# A minibinder on a Xanthobacter phospholipase D-like protein

The surface this binder covers is built from short helices and the loops beside them, with hydrophobic side chains interspersed among polar and acidic ones. It belongs to a phospholipase D-like domain-containing protein from an unclassified Xanthobacter. The binder has 76 residues, arranged as an N-terminal loop and two helices. All structures here are computed, and every outcome comes from a prediction model's assessment of the interface, not from measurement.

Target sequence: MAISRTATGAFVALSLALALPLPPAWAEPAAPMIELHYAPAEDLERIDVALIGSARASIDMAAYFLTDPAVIDALLEAVKRGVAVRVVLDPTHEQAYALLAPLGERVRKKPHRPIMHLKAFAVDGKVLRTGSANFSANALKQQDNDLVILRDPALAKAYLEDYERIWNGAAPLQ

Starting binder: DDDDEKNSKFFSKETYKVLKKLKKEFDKFSDKDDEVREKYDDDDELEKKIKEVNKEAKDDSKDLLKEYKKLLKEQN

Predicted structure:
């Protein structure tokens, strides 16, 4: 009398999905020392807003045009976080100064000559954003422009040394 | 446009709407500024033409800037 036994090996297939664990944060690749981004293929506004949003200590911006609402919003949010924000502008575009009123004395205008043609800011004295793109919605999203990120404290320091010269010669907007 | 308004962290919804209208005006101004800087090489002619562009931009944005200042005051 043979009794057929069903193999009840309750092998709970714990599918150890050998999903490789996500690498720990310390194992992720470092952010590139240099990034190049191009409009209109990329949204440079988002990149600038993200850089400004990452600031913990300071933002030092030199600008020909600063009219982009999202960039202005990001600068004001940085101020609310306690970030030290400075903006030095070309003196040509007085009609846009009202947009920056909430920044108060954090904004200055340089003398007319030479022209302020920088489109740059340093984040925490360690990261430098530069390139052809003005801080306007058109320049950041629609025109052929570049945006360069330099994660190099020596380059950011060199920018800030030149920035201090310009800032010290600049006056309040009114 | 509506999604952008939801993403403003500093400005009230009403204030940000006016900023977006000003964005359109200042984009036109930026385009005219670019055109003038490409067309004129002489520093004195360039300065004169840029002043004309700036005056037009100021006139065109005047009412929106007045509304922006009012709304900023109201949002604290």
């Amino acid at each position: 009398m043979a009794i057929s036994r069903t193999a009840t090996g309750a092998f709970v297939a714990l599918s150890l999905a050998l999903a490789l664990p996500l690498p720990p944060a310390w194992a992720e690749p470092a952010a590139p020392m240099i990034e190049l981004h191009y409009a209109p293929a990329e949204d440079l506004e988002r990149i600038d807003v993200a850089l400004i949003g990452s600031a913990r200590a300071s933002i030092d911006m030199a600008a020909y045009f600063l009219t982009d609402p999202a960039v202005i919003d990001a600068l004001l949010e940085a101020v609310k976080r306690g970030v030290a924000v400075r903006v030095v502008l070309d003196p040509t575009h007085e009609q846009a100064y009202a947009l920056l009123a909430p920044l108060g004395e954090r904004v200055r205008k340089k003398p007319h000559r030479p022209i302020m043609h920088l489109k740059a800011f340093a984040v925490d004295g360690k990261v430098l954003r530069t390139g052809s793109a003005n801080f306007s919605a058109n320049a950041l999203k629609q025109q052929d422009n570049d945006l360069v990120i330099l994660r190099d404290p020596a380059l950011a320091k060199a920018y800030l040394e030149d920035y201090e010269r310009i800032w010290n010669g600049a006056a309040p907007l009114q | 446009d509506d999604d952008d308004e939801k993403n403003s962290k500093f400005f009230s919804k009403e204030t940000y709407k006016v900023l977006k209208k000003l964005k359109k005006e200042f984009d036109k101004f930026s385009d005219k500024d670019d055109e003038v800087r490409e067309k004129y090489d002489d520093d004195d002619e360039l300065e004169k033409k840029i002043k004309e562009v700036n005056k037009e931009a100021k006139d065109d944005s005047k009412d929106l800037l007045k509304e922006y200042k009012k709304l900023l005051k109201e949002q604290n």

Each step changes the incumbent, the best binder so far, and is judged against it. Changes always refer to binder residues.

## The loop and its neighbours along the target's D73 helix

Step 1 combines N7D, F11Q, K20Y and Y68M. N7 grazes target D73, F11 lies against target I72, D73 and L76, and K20 brushes target P69. Y68 rests on target A98 and L99, hydrogen bonding to the L99 backbone. The set is predicted to be severely damaging, and the model cannot place the variant reliably. Removing two aromatic rings from hydrophobic patches is a plausible cause, though no change is isolated.

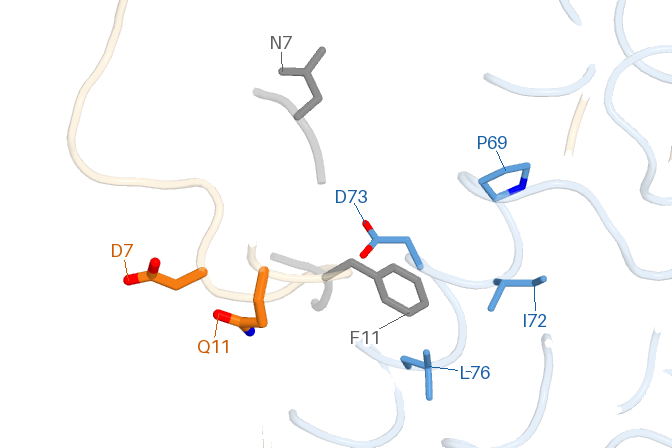
F11Q and N7D near target I72, D73 and L76, with the variant overlaid on the earlier pose, old side chains gray, new ones orange and target residues blue. Here and below, any dashes link polar atoms that lie close in one sampled model; the text counts only contacts that most of the models share.

Step 2 makes F10L, F11H, F26I and D27Q. F10 touches target L76, K80 and P102, beside the contacts of F11. F26 covers target T67, Q95, A96 and L99, and D27 meets target A137 and N138. Again the prediction is severely damaging, with no trustworthy pose. Replacing three phenylalanines at once may strip away too much nonpolar surface.

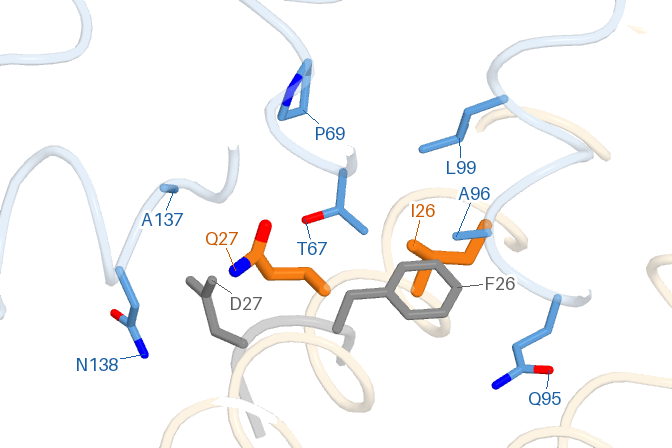
F26I and D27Q near target Q95, A96, L99, A137 and N138.

## Helix 1 across target F65 and P69

Step 3 pairs K23S with S30F. K23 leans on target P69 and A137, while S30 touches only target F65. The pair is predicted to be advantageous and becomes the incumbent. S23 hydrogen bonds to the backbone of target T67, and F30 spreads over target F65, T67, H93 and A96. A ring probably fills space that serine leaves empty, while the short hydroxyl suits a close approach to the backbone. Either or both could be responsible.

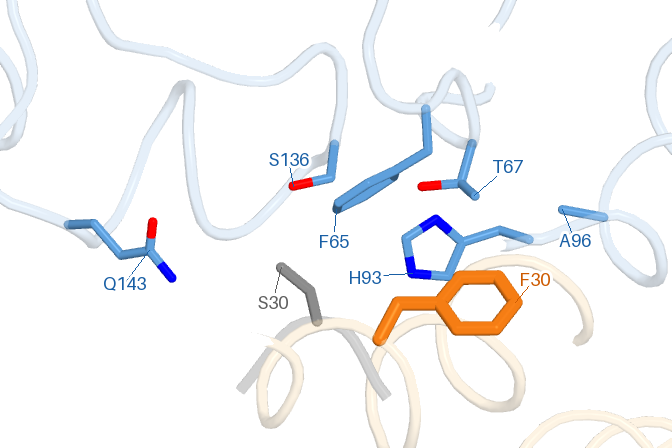
S30F among target F65, T67, H93 and A96.

Step 4 tries K20N and D43L. K20 contacts target P69, and D43, in helix 2, forms a salt bridge with target R113. The result is predicted to be severely damaging. N20 still reaches P69 and L43 still touches R113, but leucine cannot pair with its charge. The lost salt bridge may contribute, although the contacts otherwise change little for so large an effect.

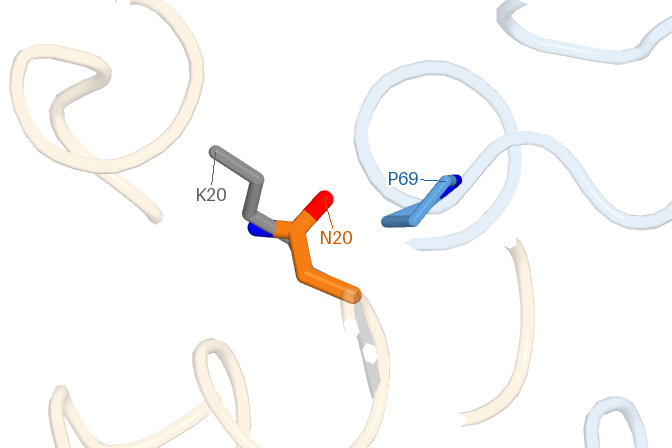
K20N beside target P69.

Step 5 introduces L19R and L22K. L19 sits against target P69, I72 and L99, and L22 also touches that target leucine. These changes are predicted to be severely damaging, and no dependable pose emerges. Burying charged groups on a hydrophobic patch would cost them their water without offering a partner, which likely explains the result.

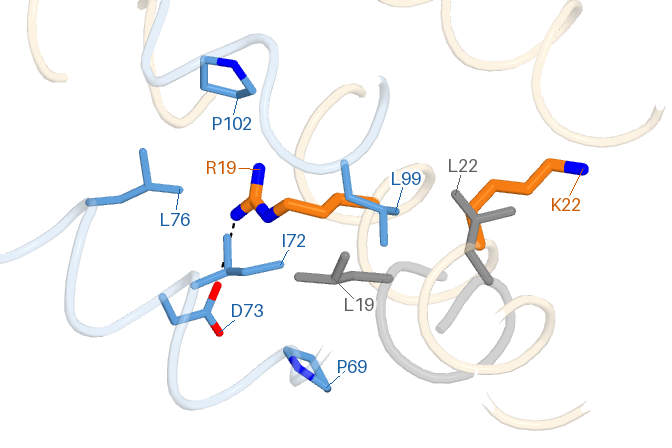
L19R and L22K near target P69, I72 and L99.

Step 6 joins D4V to Y16K. D4 lies near the like charge of target E45. Y16 covers target P69, A70 and D73 and hydrogen bonds to the A70 backbone. This combination is predicted to be severely damaging. V4 touches A70 and the binder's N-terminus gains salt bridges, but K16 keeps only P69. Those flexible charge pairs seem a poor substitute for the tyrosine's ring and hydrogen bond.

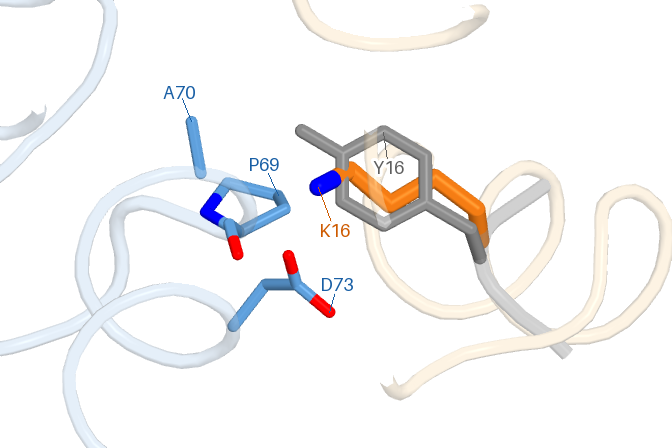
Y16K near target P69, A70 and D73.

## The loop, the N138 edge and the H93 patch

Step 7 tests F10Y alone. In the incumbent, F10 touches target L76 and makes a backbone hydrogen bond to target D73. The change is predicted to be tolerated, with no clear gain, so the incumbent stays. Y10 keeps both contacts and extends to target E77, K80 and P102. This partly polar rim apparently accepts a hydroxyl without rewarding it.

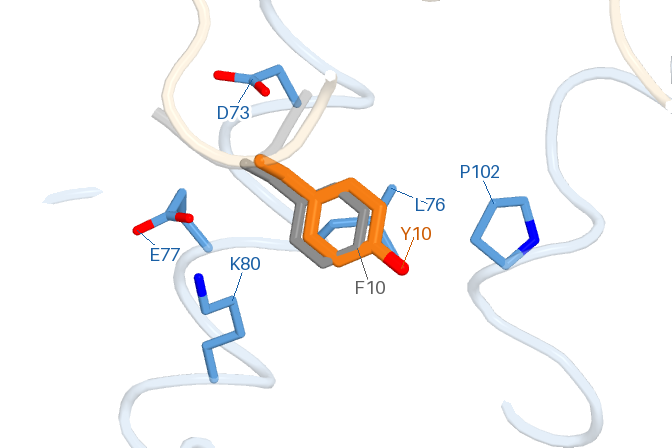
F10Y alongside target D73, L76, E77, K80 and P102.

Step 8 repeats F10Y together with D27E, F29W and A57T. F10 touches target D73 and L76, D27 hydrogen bonds to target T67, and neither F29 nor A57 has a steady partner. The set is predicted to be advantageous, and all four changes carry forward. E27 lies along target S136, A137 and N138, hydrogen bonding to N138 and to the backbone of A137 and N138. W29 meets target H93 and Q95, while T57 just reaches Q95. Since F10Y alone is neutral, the longer acid and larger ring are the likelier contributors.

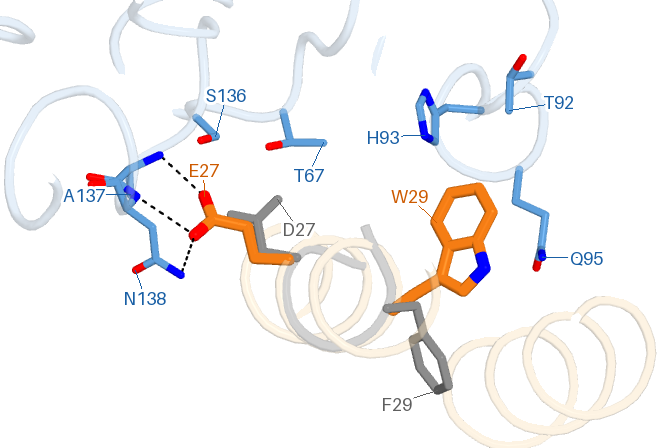
D27E and F29W near target H93, Q95, S136, A137 and N138.

Step 9 makes F11Y and L19I. F11 contacts target I72, D73 and L76, and L19 now touches target P69 and L99. Conservative as they are, the changes are predicted to be damaging. Both new residues keep the same partners, so the contacts offer little explanation. A buried hydroxyl or a branch nearer the helix backbone may fit less well.

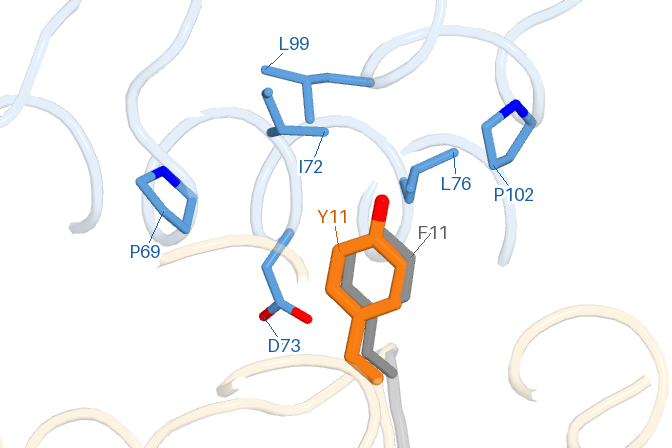
F11Y against target I72, D73 and L76.

Step 10 combines L22N, F30I, D31N and R37L. L22 touches target L99, and F30 covers target Y64, F65 and H93. D31 and R37 only skim target N138 and T92, respectively. The prediction is severely damaging. I30 loses H93, N22 puts an amide against L99, and positions 31 and 37 lose contact. Binder E27 also gives up S136 and A137. Poorer nonpolar packing at 22 and 30 is a reasonable suspect.

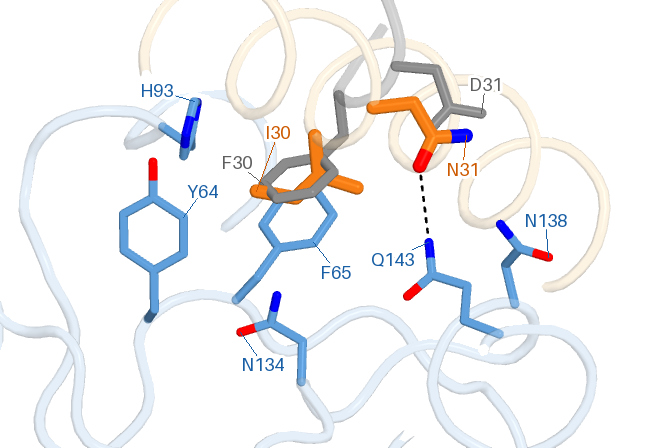
F30I and D31N near target Y64, F65, H93 and N138.

Step 11 isolates F26L, where the ring rests on target Q95, A96 and L99. Leucine is predicted to be tolerated, ranking about level, and the incumbent keeps F26. L26 retains Q95 and L99 but misses A96. A bulky nonpolar side chain seems sufficient here, even without aromaticity.

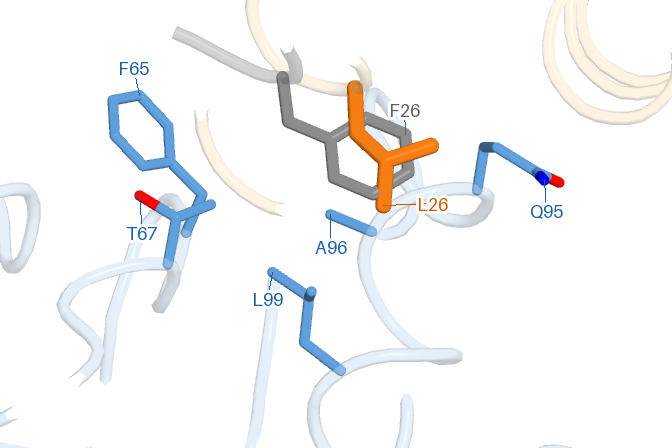
F26L over target Q95, A96 and L99.

Step 12 makes D33L at a position in marginal contact with target H93. This is predicted to be advantageous, and the variant becomes the incumbent. L33 touches H93 just as lightly, while binder L19 picks up target I72. Local contacts do not explain the gain. Leucine may steady the helix or remove an unhelpful charge near the aromatic residues.

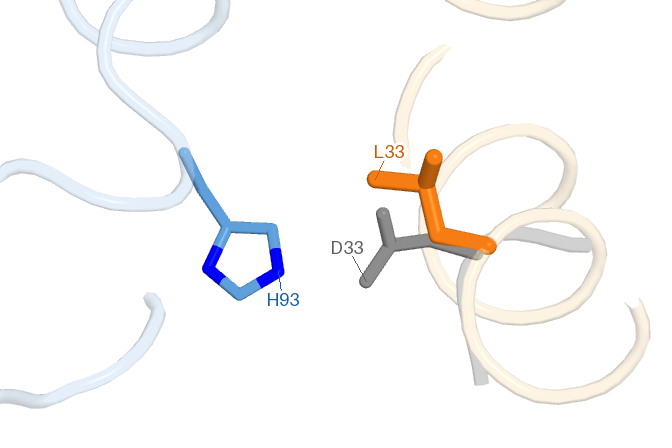
D33L beside target H93.

## The loop and helix 2 around target L76, Q95 and L99

Step 13 pairs Y10I with Y68R. Y10 lies on target L76 and E77 with a backbone hydrogen bond to target D73. Y68 touches target L99 and bonds to its backbone. The pair is predicted to be severely damaging. I10 loses the D73 bond, as does neighbouring F11, and R68 leaves L99 for the backbone of target A98. The binder's hold probably loosens at both sites.

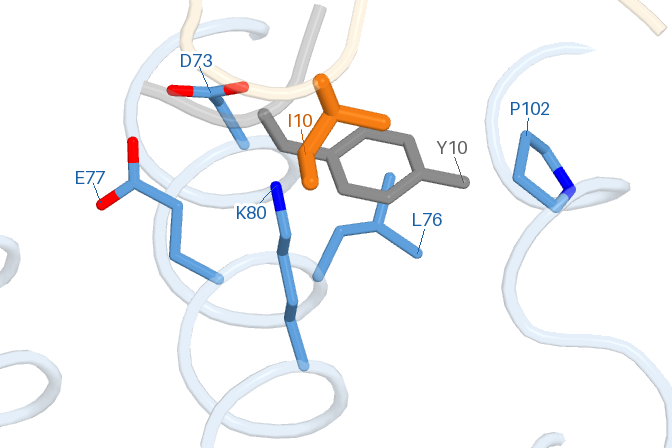
Y10I near target D73, L76 and E77.

Step 14 tries F11L and N54F. F11 spans target I72, D73 and L76, while N54 makes a backbone hydrogen bond with target Q95. Together they are predicted to be damaging. L11 no longer reaches I72, F54 touches Q95 without bonding, and binder E27 loses part of its grip. Shorter reach at 11 or extra bulk at 54 could account for this.

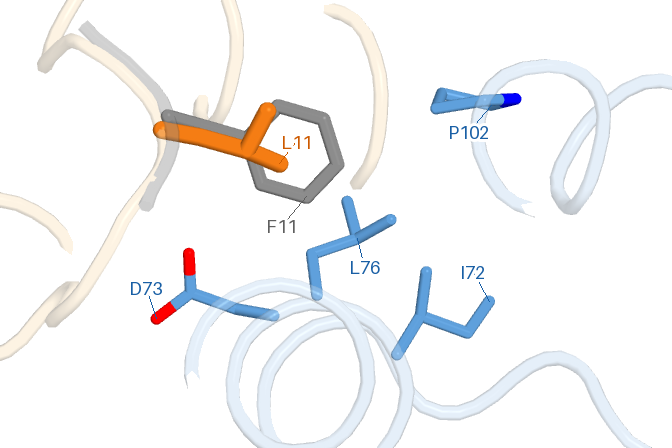
F11L near target I72, D73 and L76.

## The target's S136 to N138 edge and the flanking contacts

Step 15 makes F26V and E27Y. F26 covers target Q95, A96 and L99, and E27 hydrogen bonds to target A137 and N138. The variant is predicted to be damaging. V26 keeps its partners, whereas Y27 rests on target F65 and S136 without those bonds. Their loss is the more visible cause, though the smaller valine may also matter.

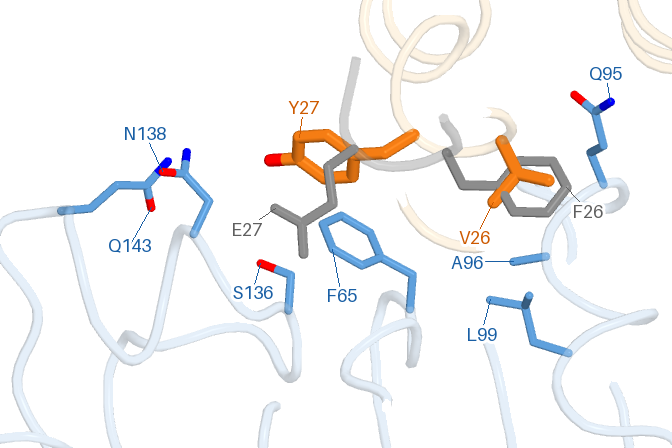
E27Y and F26V near target F65, Q95, L99, S136 and N138.

Step 16 tests E27R alone, replacing the glutamate that lies along target S136, A137 and N138. It is predicted to be severely damaging. R27 only grazes N138, and the hydrogen bonds disappear. Backbone NH groups at the start of this target helix probably want an acceptor, which glutamate supplies and arginine cannot.

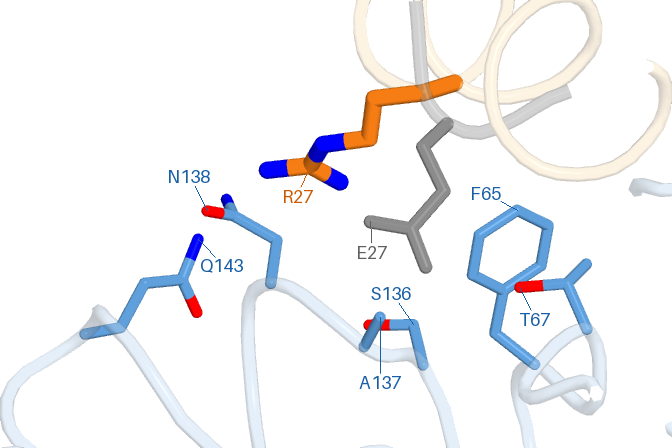
E27R beside target S136, A137 and N138.

Step 17 combines Y10N and E27A. Y10 contacts target D73, L76 and E77, and E27 holds target A137 and N138. This pair is also predicted to be severely damaging. N10 hydrogen bonds to target D73, E77 and K80, but A27 scarcely reaches N138. The new bonds apparently cannot offset the missing carboxylate and ring.

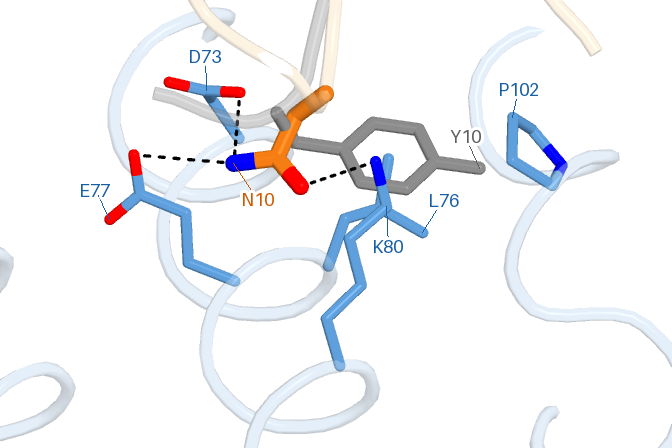
Y10N near target D73, L76, E77 and K80.

Step 18 makes Y16F, L19Q, L22V and N54Y. Y16 touches target P69 and bonds to the target A70 backbone. L19 covers target P69, I72 and L99, L22 adjoins L99, and N54 bonds with target Q95. The set is predicted to be severely damaging. The pose shifts, F16 loses its hydrogen bond, and Q19 keeps only P69, while V22 stays on L99. Y54 bonds to the backbone of target E94 and Q95, but that probably cannot repay the weakened hydrophobic centre.

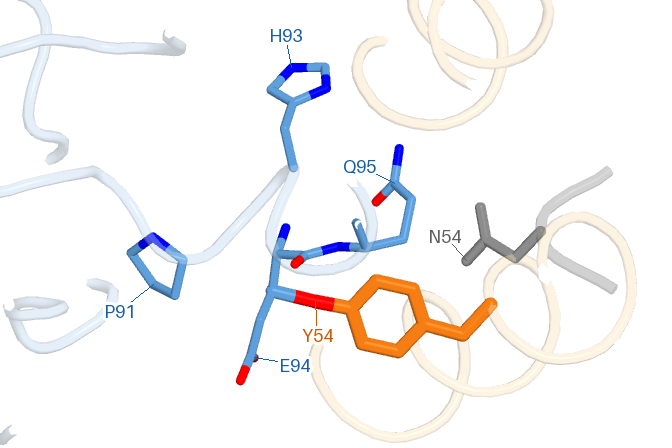
N54Y beside target H93, E94 and Q95.

## What this surface wants

The best design is the step 12 incumbent, carrying F10Y, K23S, D27E, F29W, S30F, D33L and A57T. It is predicted to be far better than the start, with a confidently modelled interface.

Final binder: DDDDEKNSKYFSKETYKVLKKLSKEFEKWFDKLDEVREKYDDDDELEKKIKEVNKETKDDSKDLLKEYKKLLKEQN

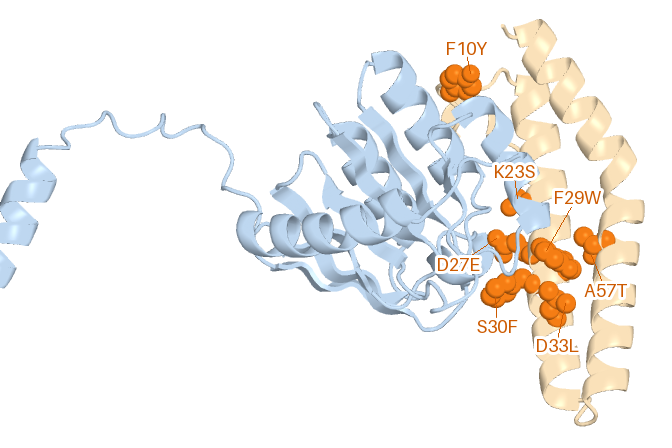
The final complex, with the target pale blue, the binder pale orange and side chains that differ from the start as orange spheres.

The predictions favor a nonpolar centre, with binder F11, L19 and L22 covering target P69, I72, L76 and L99. Binder position 26 accepts phenylalanine or leucine, and position 10 accepts phenylalanine or tyrosine. Rings at binder 29 and 30 suit the region around target F65 and H93, with leucine favored over aspartate at 33.

Around that centre, the predictions favor side chains that bond to the target backbone: binder S23 to T67, Y16 to A70, Y68 to L99 and especially E27 to A137 and N138. Only positions 10, 26, 27 and 33 are tested singly, so the other preferences are less certain.

The models argue against arginine at binder 27, charged or polar groups at 11, 19 and 22, and giving up the tyrosines at 16 and 68. New hydrogen bonds or salt bridges at the rim are not predicted to make up for such losses.